The target is a VapC family toxin from a type II toxin-antitoxin system of Propionibacteriaceae, and the starting design is a 72-residue minibinder that sits against it mainly through helices 1 and 4.

Target: MIAAFVDTSVFLHAVGGEHPMRDSARVLLTRVADDLVVHIGAETVQEFIFHRVRVGRRDTALTMGRELIESVTIHPFDEKIARRAVELMSGSPIGGRDAVLAATALDAGFDAIVTDDAHFVSVGGLRVMNAADFLAAHPETSAGH

Starting design: NVKELLKQAMMEYDSEKMAKLIEELYEKLKDMSPSVKGLLESALSYAKQGNDQDLRGTVLIIFLKVARIMNQ

Computed backbone of the complex, before any changes:
Amino acid sequence: MIAAFVDTSVFLHAVGGEHPMRDSARVLLTRVADDLVVHIGAETVQEFIFHRVRVGRRDTALTMGRELIESVTIHPFDEKIARRAVELMSGSPIGGRDAVLAATALDAGFDAIVTDDAHFVSVGGLRVMNAADFLAAHPETSAGH
Amino acid sequence: NVKELLKQAMMEYDSEKMAKLIEELYEKLKDMSPSVKGLLESALSYAKQGNDQDLRGTVLIIFLKVARIMNQ
Repeated sequence: MIAAFVDTSVFLHAVGGEHPMRDSARVLLTRVADDLVVHIGAETVQEFIFHRVRVGRRDTALTMGRELIESVTIHPFDEKIARRAVELMSGSPIGGRDAVLAATALDAGFDAIVTDDAHFVSVGGLRVMNAADFLAAHPETSAGH
Repeated sequence: NVKELLKQAMMEYDSEKMAKLIEELYEKLKDMSPSVKGLLESALSYAKQGNDQDLRGTVLIIFLKVARIMNQ
């Protein structure tokens, strides 16, 4: 089993329309049936619902949010994360939202974040990978049963 | 098998082909849980309406939920 800390952009590309990152986002998420455990920050649920309400039905977006919560490992956004995010912003030009995600991933013990957002600024100790980079670094090794 | 159908549905770009995959998944999974049955019914409805946005979101969630149930 491998673990990936994933931001909202991967989920949005996987369910979205035509986009260069759509295929890799979908392939990455299909690994959940095989060898992948997806980790997210708690704020990713809110961000996902926010975007889905704008393109589809509100009741469907809320149902998707509830089922996402049951399907991934969620890390809290609390005072510890807020302090760490401020420290990261003090040491780099990372934006506030990305700093919270970076702080959450680091606190959870990850050394990489999987994001299709090209503007995500790296910080010390945390690599930034898109879904295709992650797949290349973790090739599939087995068939299912 | 169910895992292969789920992956095919996740990777399908054509709405009509996706609807056929969802119909097949419905017949195989409708007794798995009321929640899975309801999600598949919603996906079929969205496909018939041409509601691609809600369809693709619902397919992702069906995939994640069923994969979790099957992974024991």

All structures and binding outcomes here are computed, reflecting predicted interface quality with no experiment behind them.

Binder helix 1 and the following loop lie along the target stretch from Arg22 to Asp34. On helix 4, binder Gln53 and Asp54 meet the target around Arg52 and Arg57, while binder Ile61 rests on target Met64, Glu67 and Leu68. Each round mutates the parent, meaning the best binder so far.

Problem 1. Does Gln53→Tyr/Asn71→Met leave predicted affinity intact?

Solution. Yes, it is about the same, and the parent stays. Tyr53 gives up a side-chain hydrogen bond to target Arg52 but keeps the backbone one. At the other end of helix 4, Met71 trades a hydrogen bond to target Val32 for packing against target Met1 and Ala33.

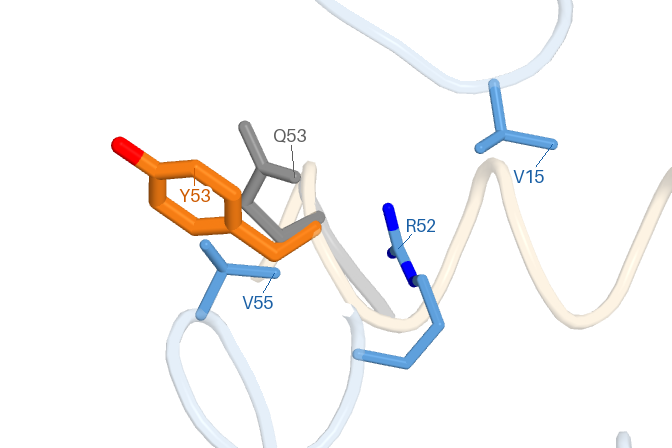
Gln53→Tyr beside target Arg52 and Val55, with the old side chain gray, the new one orange and target residues blue. These views use one predicted model apiece and draw its polar contacts as dashes; the text follows the consensus of the predictions, so the two can differ.

Problem 2. Is the Leu60→Gln/Ile61→Tyr variant predicted to bind more tightly than the parent?

Solution. No, far less tightly. Gln60 still touches target Val15, but Tyr61 leaves target Met64 and Leu68 and lies against Thr63 and Glu67. Adding polar groups to this greasy face of helix 4 probably spoils its fit.

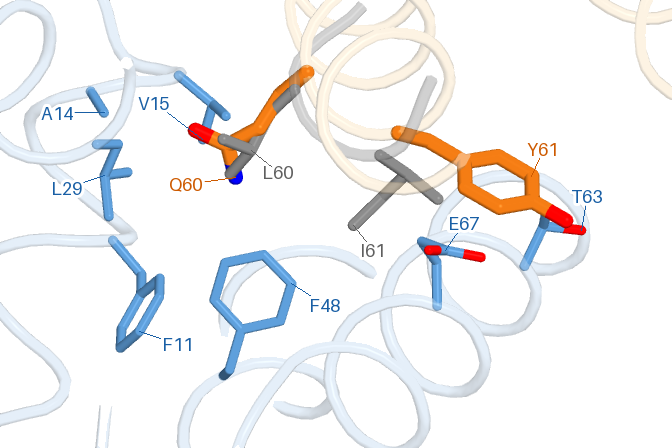
Leu60→Gln/Ile61→Tyr with target Val15, Phe48, Thr63 and Glu67.

Problem 3. Good or bad for predicted binding: Lys7→Tyr/Gln53→Tyr/Phe63→His?

Solution. Bad. Tyr7 touches target Thr30 but forfeits the salt bridge to Asp34. His63 hydrogen-bonds to the backbone of target Thr30 and loses Ala33. Tyr53 was tolerated in round 1, so suspicion falls on the other two mutations.

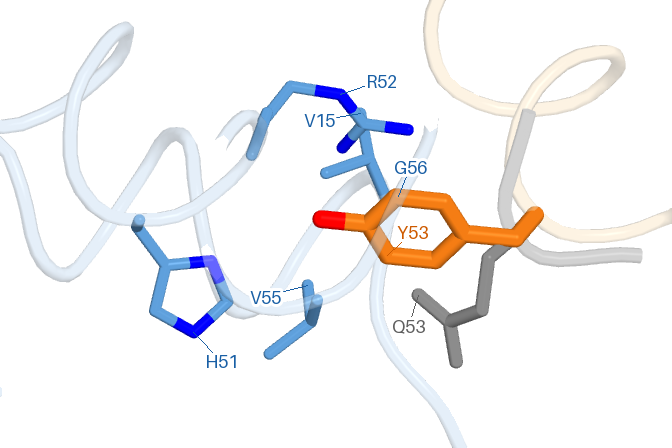
Gln53→Tyr with target Arg52, Val55 and Gly56.

Problem 4. Does Ile61→Phe/Lys65→His leave modelled affinity unchanged?

Solution. No, it increases, and this variant becomes the parent. Phe61 keeps the contacts of isoleucine and also reaches target Phe48, while His65 replaces a salt bridge to target Glu67 with a hydrogen bond. The phenyl ring plausibly fills the hydrophobic patch better, though neither mutation is tested alone.

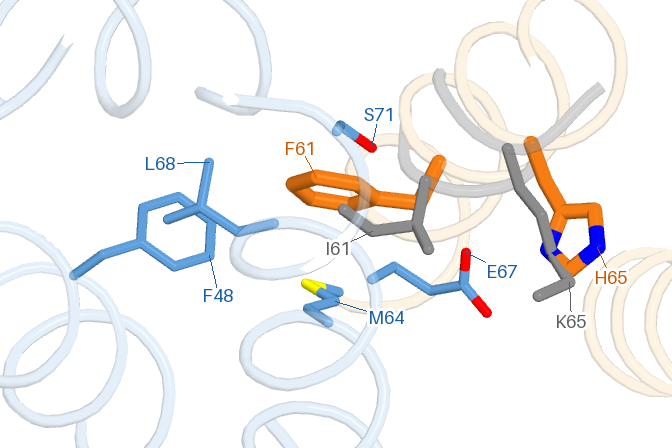
Ile61→Phe/Lys65→His with target Phe48, Met64, Glu67 and Leu68.

Problem 5. Is the Arg56→Gly/Phe63→Tyr variant expected to bind more tightly than the parent?

Solution. No, about as tightly, so the parent stays. Tyr63 covers target Thr30 and Ala33 as phenylalanine does. Gly56 removes a positive charge near target Arg26, but any relief may be offset by lost contacts elsewhere, including that of binder Leu60 with target Val15.

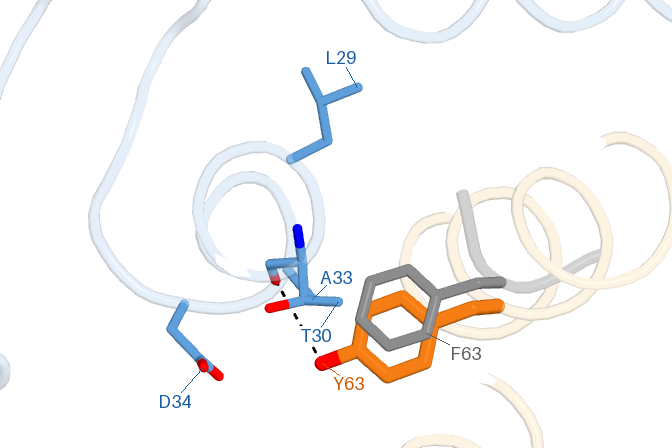
Phe63→Tyr with target Thr30 and Ala33.

Problem 6. Good or bad for computed binding: Asp54→Glu/Phe63→Ile?

Solution. Very bad. Asp54 nestles against target Gly56, Arg57 and Thr60 and hydrogen-bonds to the Arg57 backbone. Glutamate loses this arrangement despite its identical charge, suggesting that length matters. Ile63 also lets go of target Thr30 and Ala33.

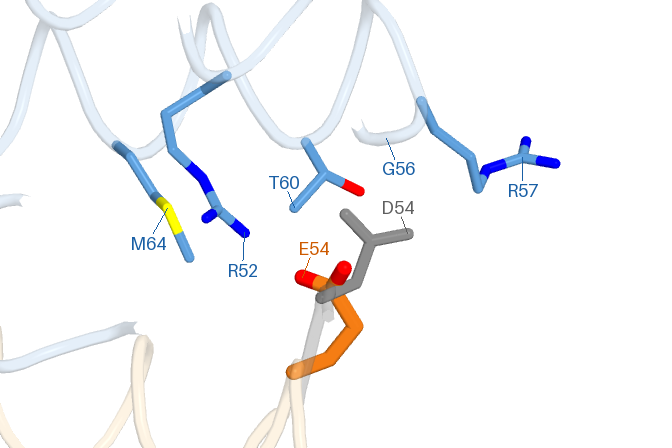
Asp54→Glu with target Arg52, Gly56, Arg57 and Thr60.

Problem 7. Does Met10→Tyr/Glu12→Leu/Arg56→Lys preserve predicted affinity?

Solution. No, it drops sharply. Tyr10 finds hydrogen bonds to target Ala14 and Arg26, Leu12 in the loop makes no lasting contact, and Lys56 keeps a positive charge near target Arg26. Binder Lys3 loses its salt bridge to target Asp34, so the bulky ring may unsettle helix 1.

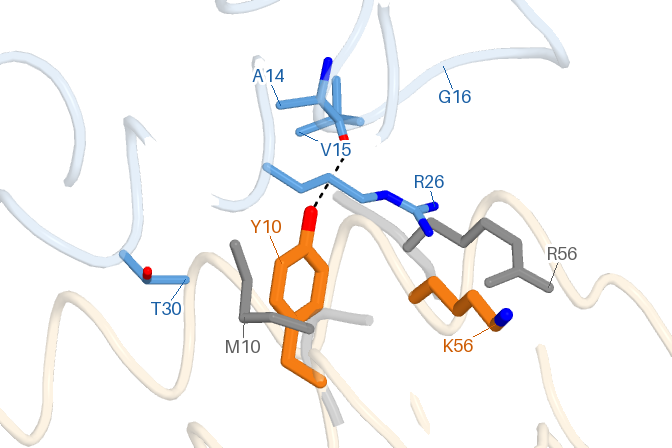
Met10→Tyr/Arg56→Lys with target Ala14, Arg26 and Thr30.

Problem 8. Does the Tyr46→Gln/Gly57→Trp variant bind more tightly than the parent in the prediction?

Solution. No, far less tightly. Gln46, on helix 3, abandons target Arg57 and Thr60. Where glycine only grazes the surface, Trp57 meets target Phe11, Leu12, Val15, Phe48, Arg52 and Met64. Yet binder Met10 loses target Arg26, as though the large ring props the proteins apart.

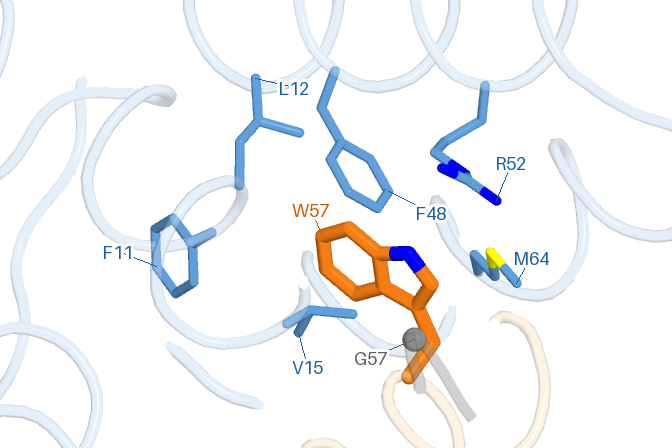
Gly57→Trp with target Phe11, Val15, Phe48 and Met64.

Problem 9. Good or bad for modelled binding: Phe61→Ile/Phe63→Ser?

Solution. Bad, by a wide margin. Returning to Ile61 gives up target Phe48, and little Ser63 no longer covers target Thr30 and Ala33. Helix 4 probably buries much less hydrophobic surface without the two rings.

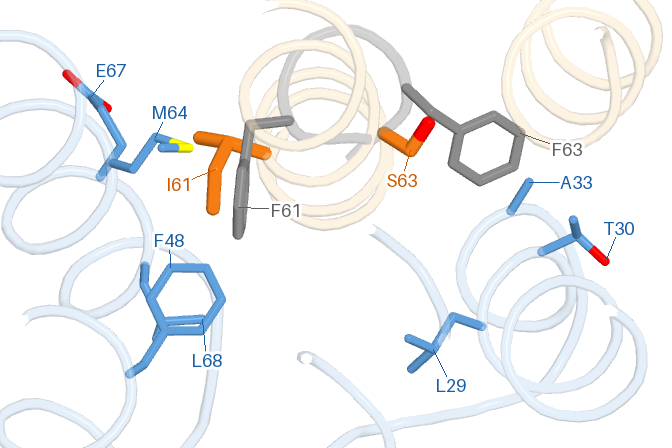
Phe61→Ile/Phe63→Ser with target Thr30, Ala33, Phe48 and Leu68.

Problem 10. Does Phe61→Tyr/Arg68→Lys leave computed affinity intact?

Solution. No, it falls steeply. Tyr61 loses target Phe48 and Leu68 and touches Thr63, echoing round 2 and suggesting that the patch cannot house a hydroxyl. Lys68 keeps the salt bridge to target Glu67 but drops the hydrogen bond to Ser71.

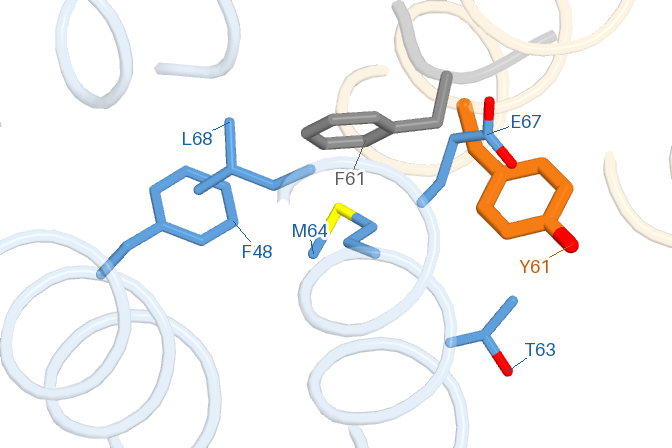
Phe61→Tyr with target Phe48, Thr63 and Leu68.

Problem 11. Is the Met10→Ser/Met11→Glu/Asp54→His variant predicted to bind more tightly than the parent?

Solution. No, much less tightly. Replacing the methionines strips their packing from target Asp23, Arg26, Val27 and Thr30, while His54 moves from target Arg57 to Val55. The whole binder shifts, perhaps because two separate footholds are disturbed together.

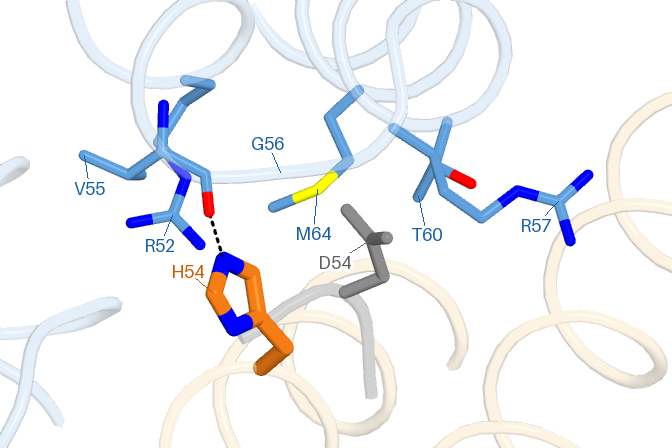
Asp54→His with target Val55, Gly56, Arg57 and Thr60.

Problem 12. Good or bad for predicted binding: Asp54→Glu/Arg68→Tyr?

Solution. Very bad. Glu54 gains a salt bridge to target Arg52 but again loses the Arg57 backbone. Tyr68 merely leans on target Ser71, without arginine's hydrogen bond there or its bridge to Glu67. The new charge pair apparently cannot cover these losses.

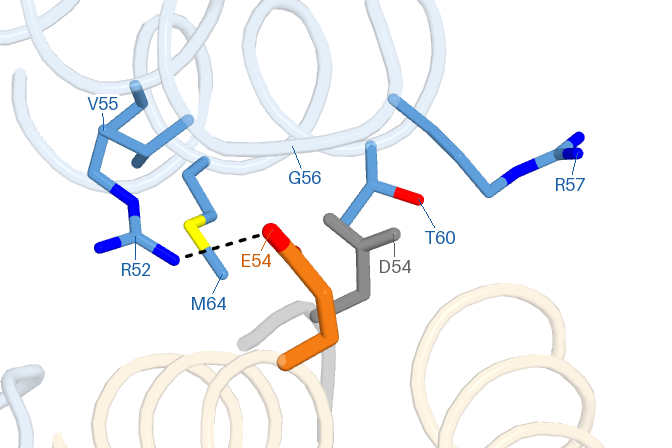
Asp54→Glu with target Arg52, Val55 and Arg57.

Problem 13. Does expected affinity hold up under Met11→Tyr/Arg68→Asn?

Solution. No, it drops. Tyr11 retains target Arg26 and Val27 but loses Asp23. Asn68, shorter than arginine and uncharged, gives up target Glu67 and Ser71 and only brushes Glu70, which may be the greater cost.

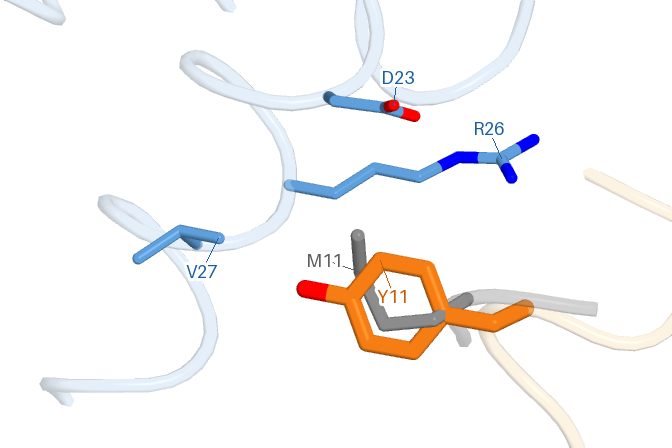
Met11→Tyr with target Asp23, Arg26 and Val27.

Problem 14. Is the Ser45→Glu/Gln53→Glu variant modelled to bind more tightly than the parent?

Solution. No, about as tightly, and it is not kept. Position 45 on helix 3 has no lasting target contact either way. Glu53 adds a salt bridge to target Arg52, whose benefit may be cancelled by the cost of pulling water off the charges.

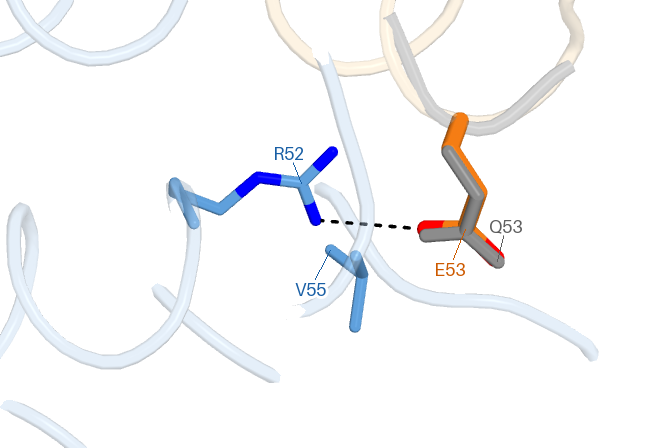
Gln53→Glu with target Arg52 and Val55.

Problem 15. Good or bad for computed binding: Asn51→Glu/Gly57→Trp?

Solution. Severely bad. Loop position 51 loses only a glancing contact with target Arg57. Trp57 lodges against the same target residues as in round 8, and binder Met10 again loses target Arg26. The repetition points to tryptophan's bulk as the likely cause.

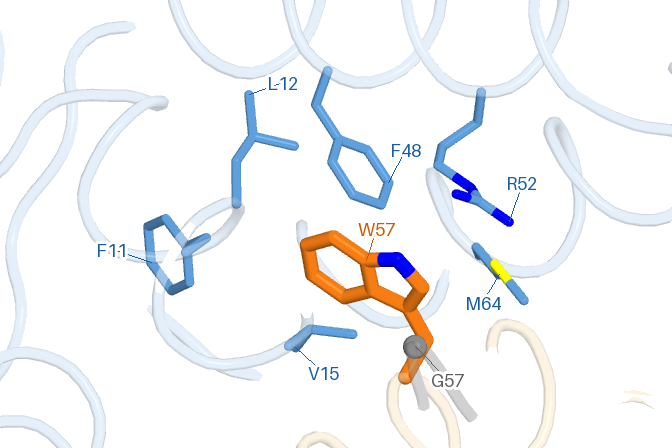
Gly57→Trp with target Leu12, Val15, Phe48 and Arg52.

Problem 16. Does Gly38→Ser/Leu55→Asn/Met70→Val leave predicted affinity unchanged?

Solution. No, it rises, and all three mutations pass into the parent. None of the old residues steadily touches the target, and of the new ones only Asn55 grazes target Arg57. Elsewhere, binder Lys7 gains a salt bridge to target Glu140 and helix 1 repacks. Contacts at the mutated positions do not explain the gain.

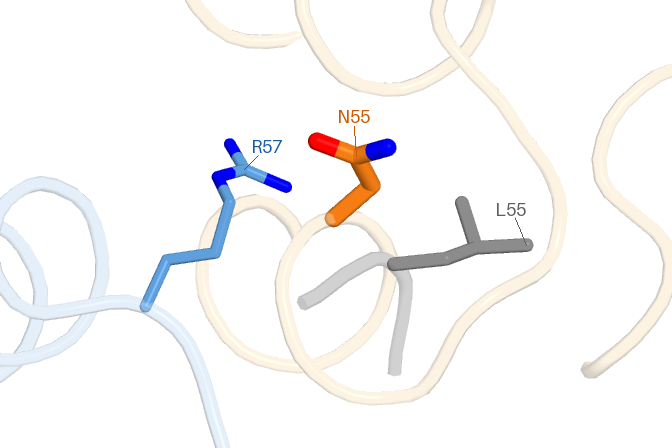
Leu55→Asn with target Arg57.

Problem 17. Is the Met10→Tyr/Asn55→Trp variant expected to bind more tightly than the parent?

Solution. No, far less tightly. Tyr10 keeps methionine's contacts and adds packing against target Arg26, while Trp55 finds no stable partner. Nearby, binder Gln53 loses target Gly16 and its hydrogen bond to Arg52, suggesting a disturbance at the start of helix 4.

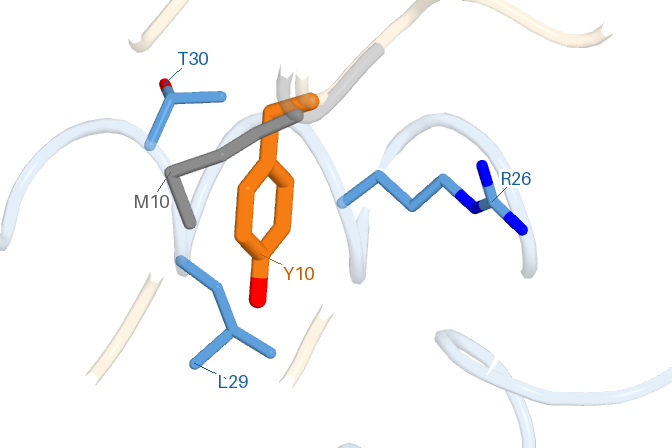
Met10→Tyr with target Arg26, Leu29 and Thr30.

Problem 18. Good or bad for modelled binding: Met10→Trp/Gln53→Met/Leu60→Ile?

Solution. Bad. Trp10 reaches nothing that methionine does not. Met53 gains target Gly17 but sacrifices the hydrogen bond to Arg52, and Ile60 loses target Ala14. Any of the three could contribute.

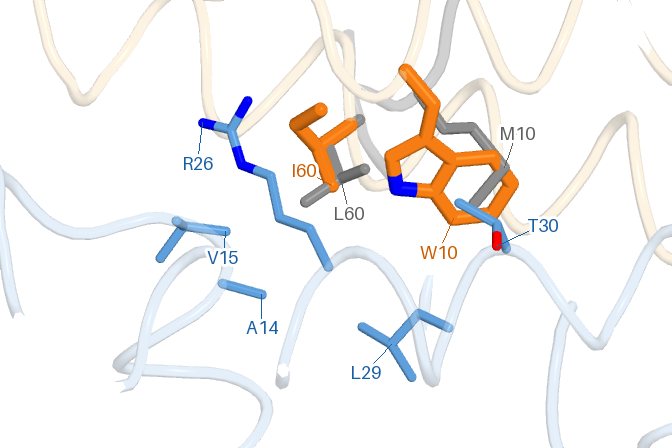
Met10→Trp/Leu60→Ile with target Ala14, Arg26, Leu29 and Thr30.

The best design comes from round 16, carries Gly38→Ser/Leu55→Asn/Ile61→Phe/Lys65→His/Met70→Val, and is predicted to bind far better than the start.

Final design: NVKELLKQAMMEYDSEKMAKLIEELYEKLKDMSPSVKSLLESALSYAKQGNDQDNRGTVLFIFLHVARIVNQ

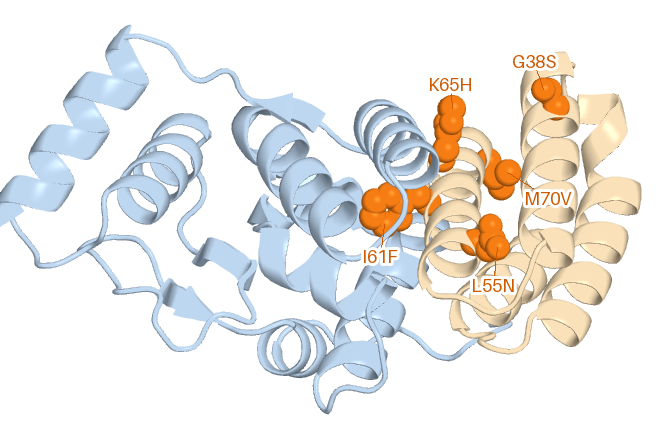
The final complex, with the target pale blue, the binder pale orange and side chains that differ from the start as orange spheres.

Because mutations always arrive in groups, preferences at single positions are inferences. On binder helix 4, the predictions favor phenylalanine at 61 for the hydrophobic patch of target Phe11, Val15, Phe48, Met64 and Leu68, accompanied by His65 bonding to target Glu67. They also favor a short aspartate at 54 for the target Arg57 backbone, arginine at 68 near target Ser71, and leucine at 60. Position 63 does best with phenylalanine or tyrosine, although it is not among the final design's main contacts, and position 53 tolerates glutamine, glutamate or tyrosine.

On helix 1, they favor flexible methionines at 10 and 11 along target Arg26 to Thr30, and Lys7 opposite target Asp34. They argue against tyrosine at 61, tryptophan in place of Gly57, large aromatics at 10, and glutamate or histidine at 54, even where these side chains bring new contacts.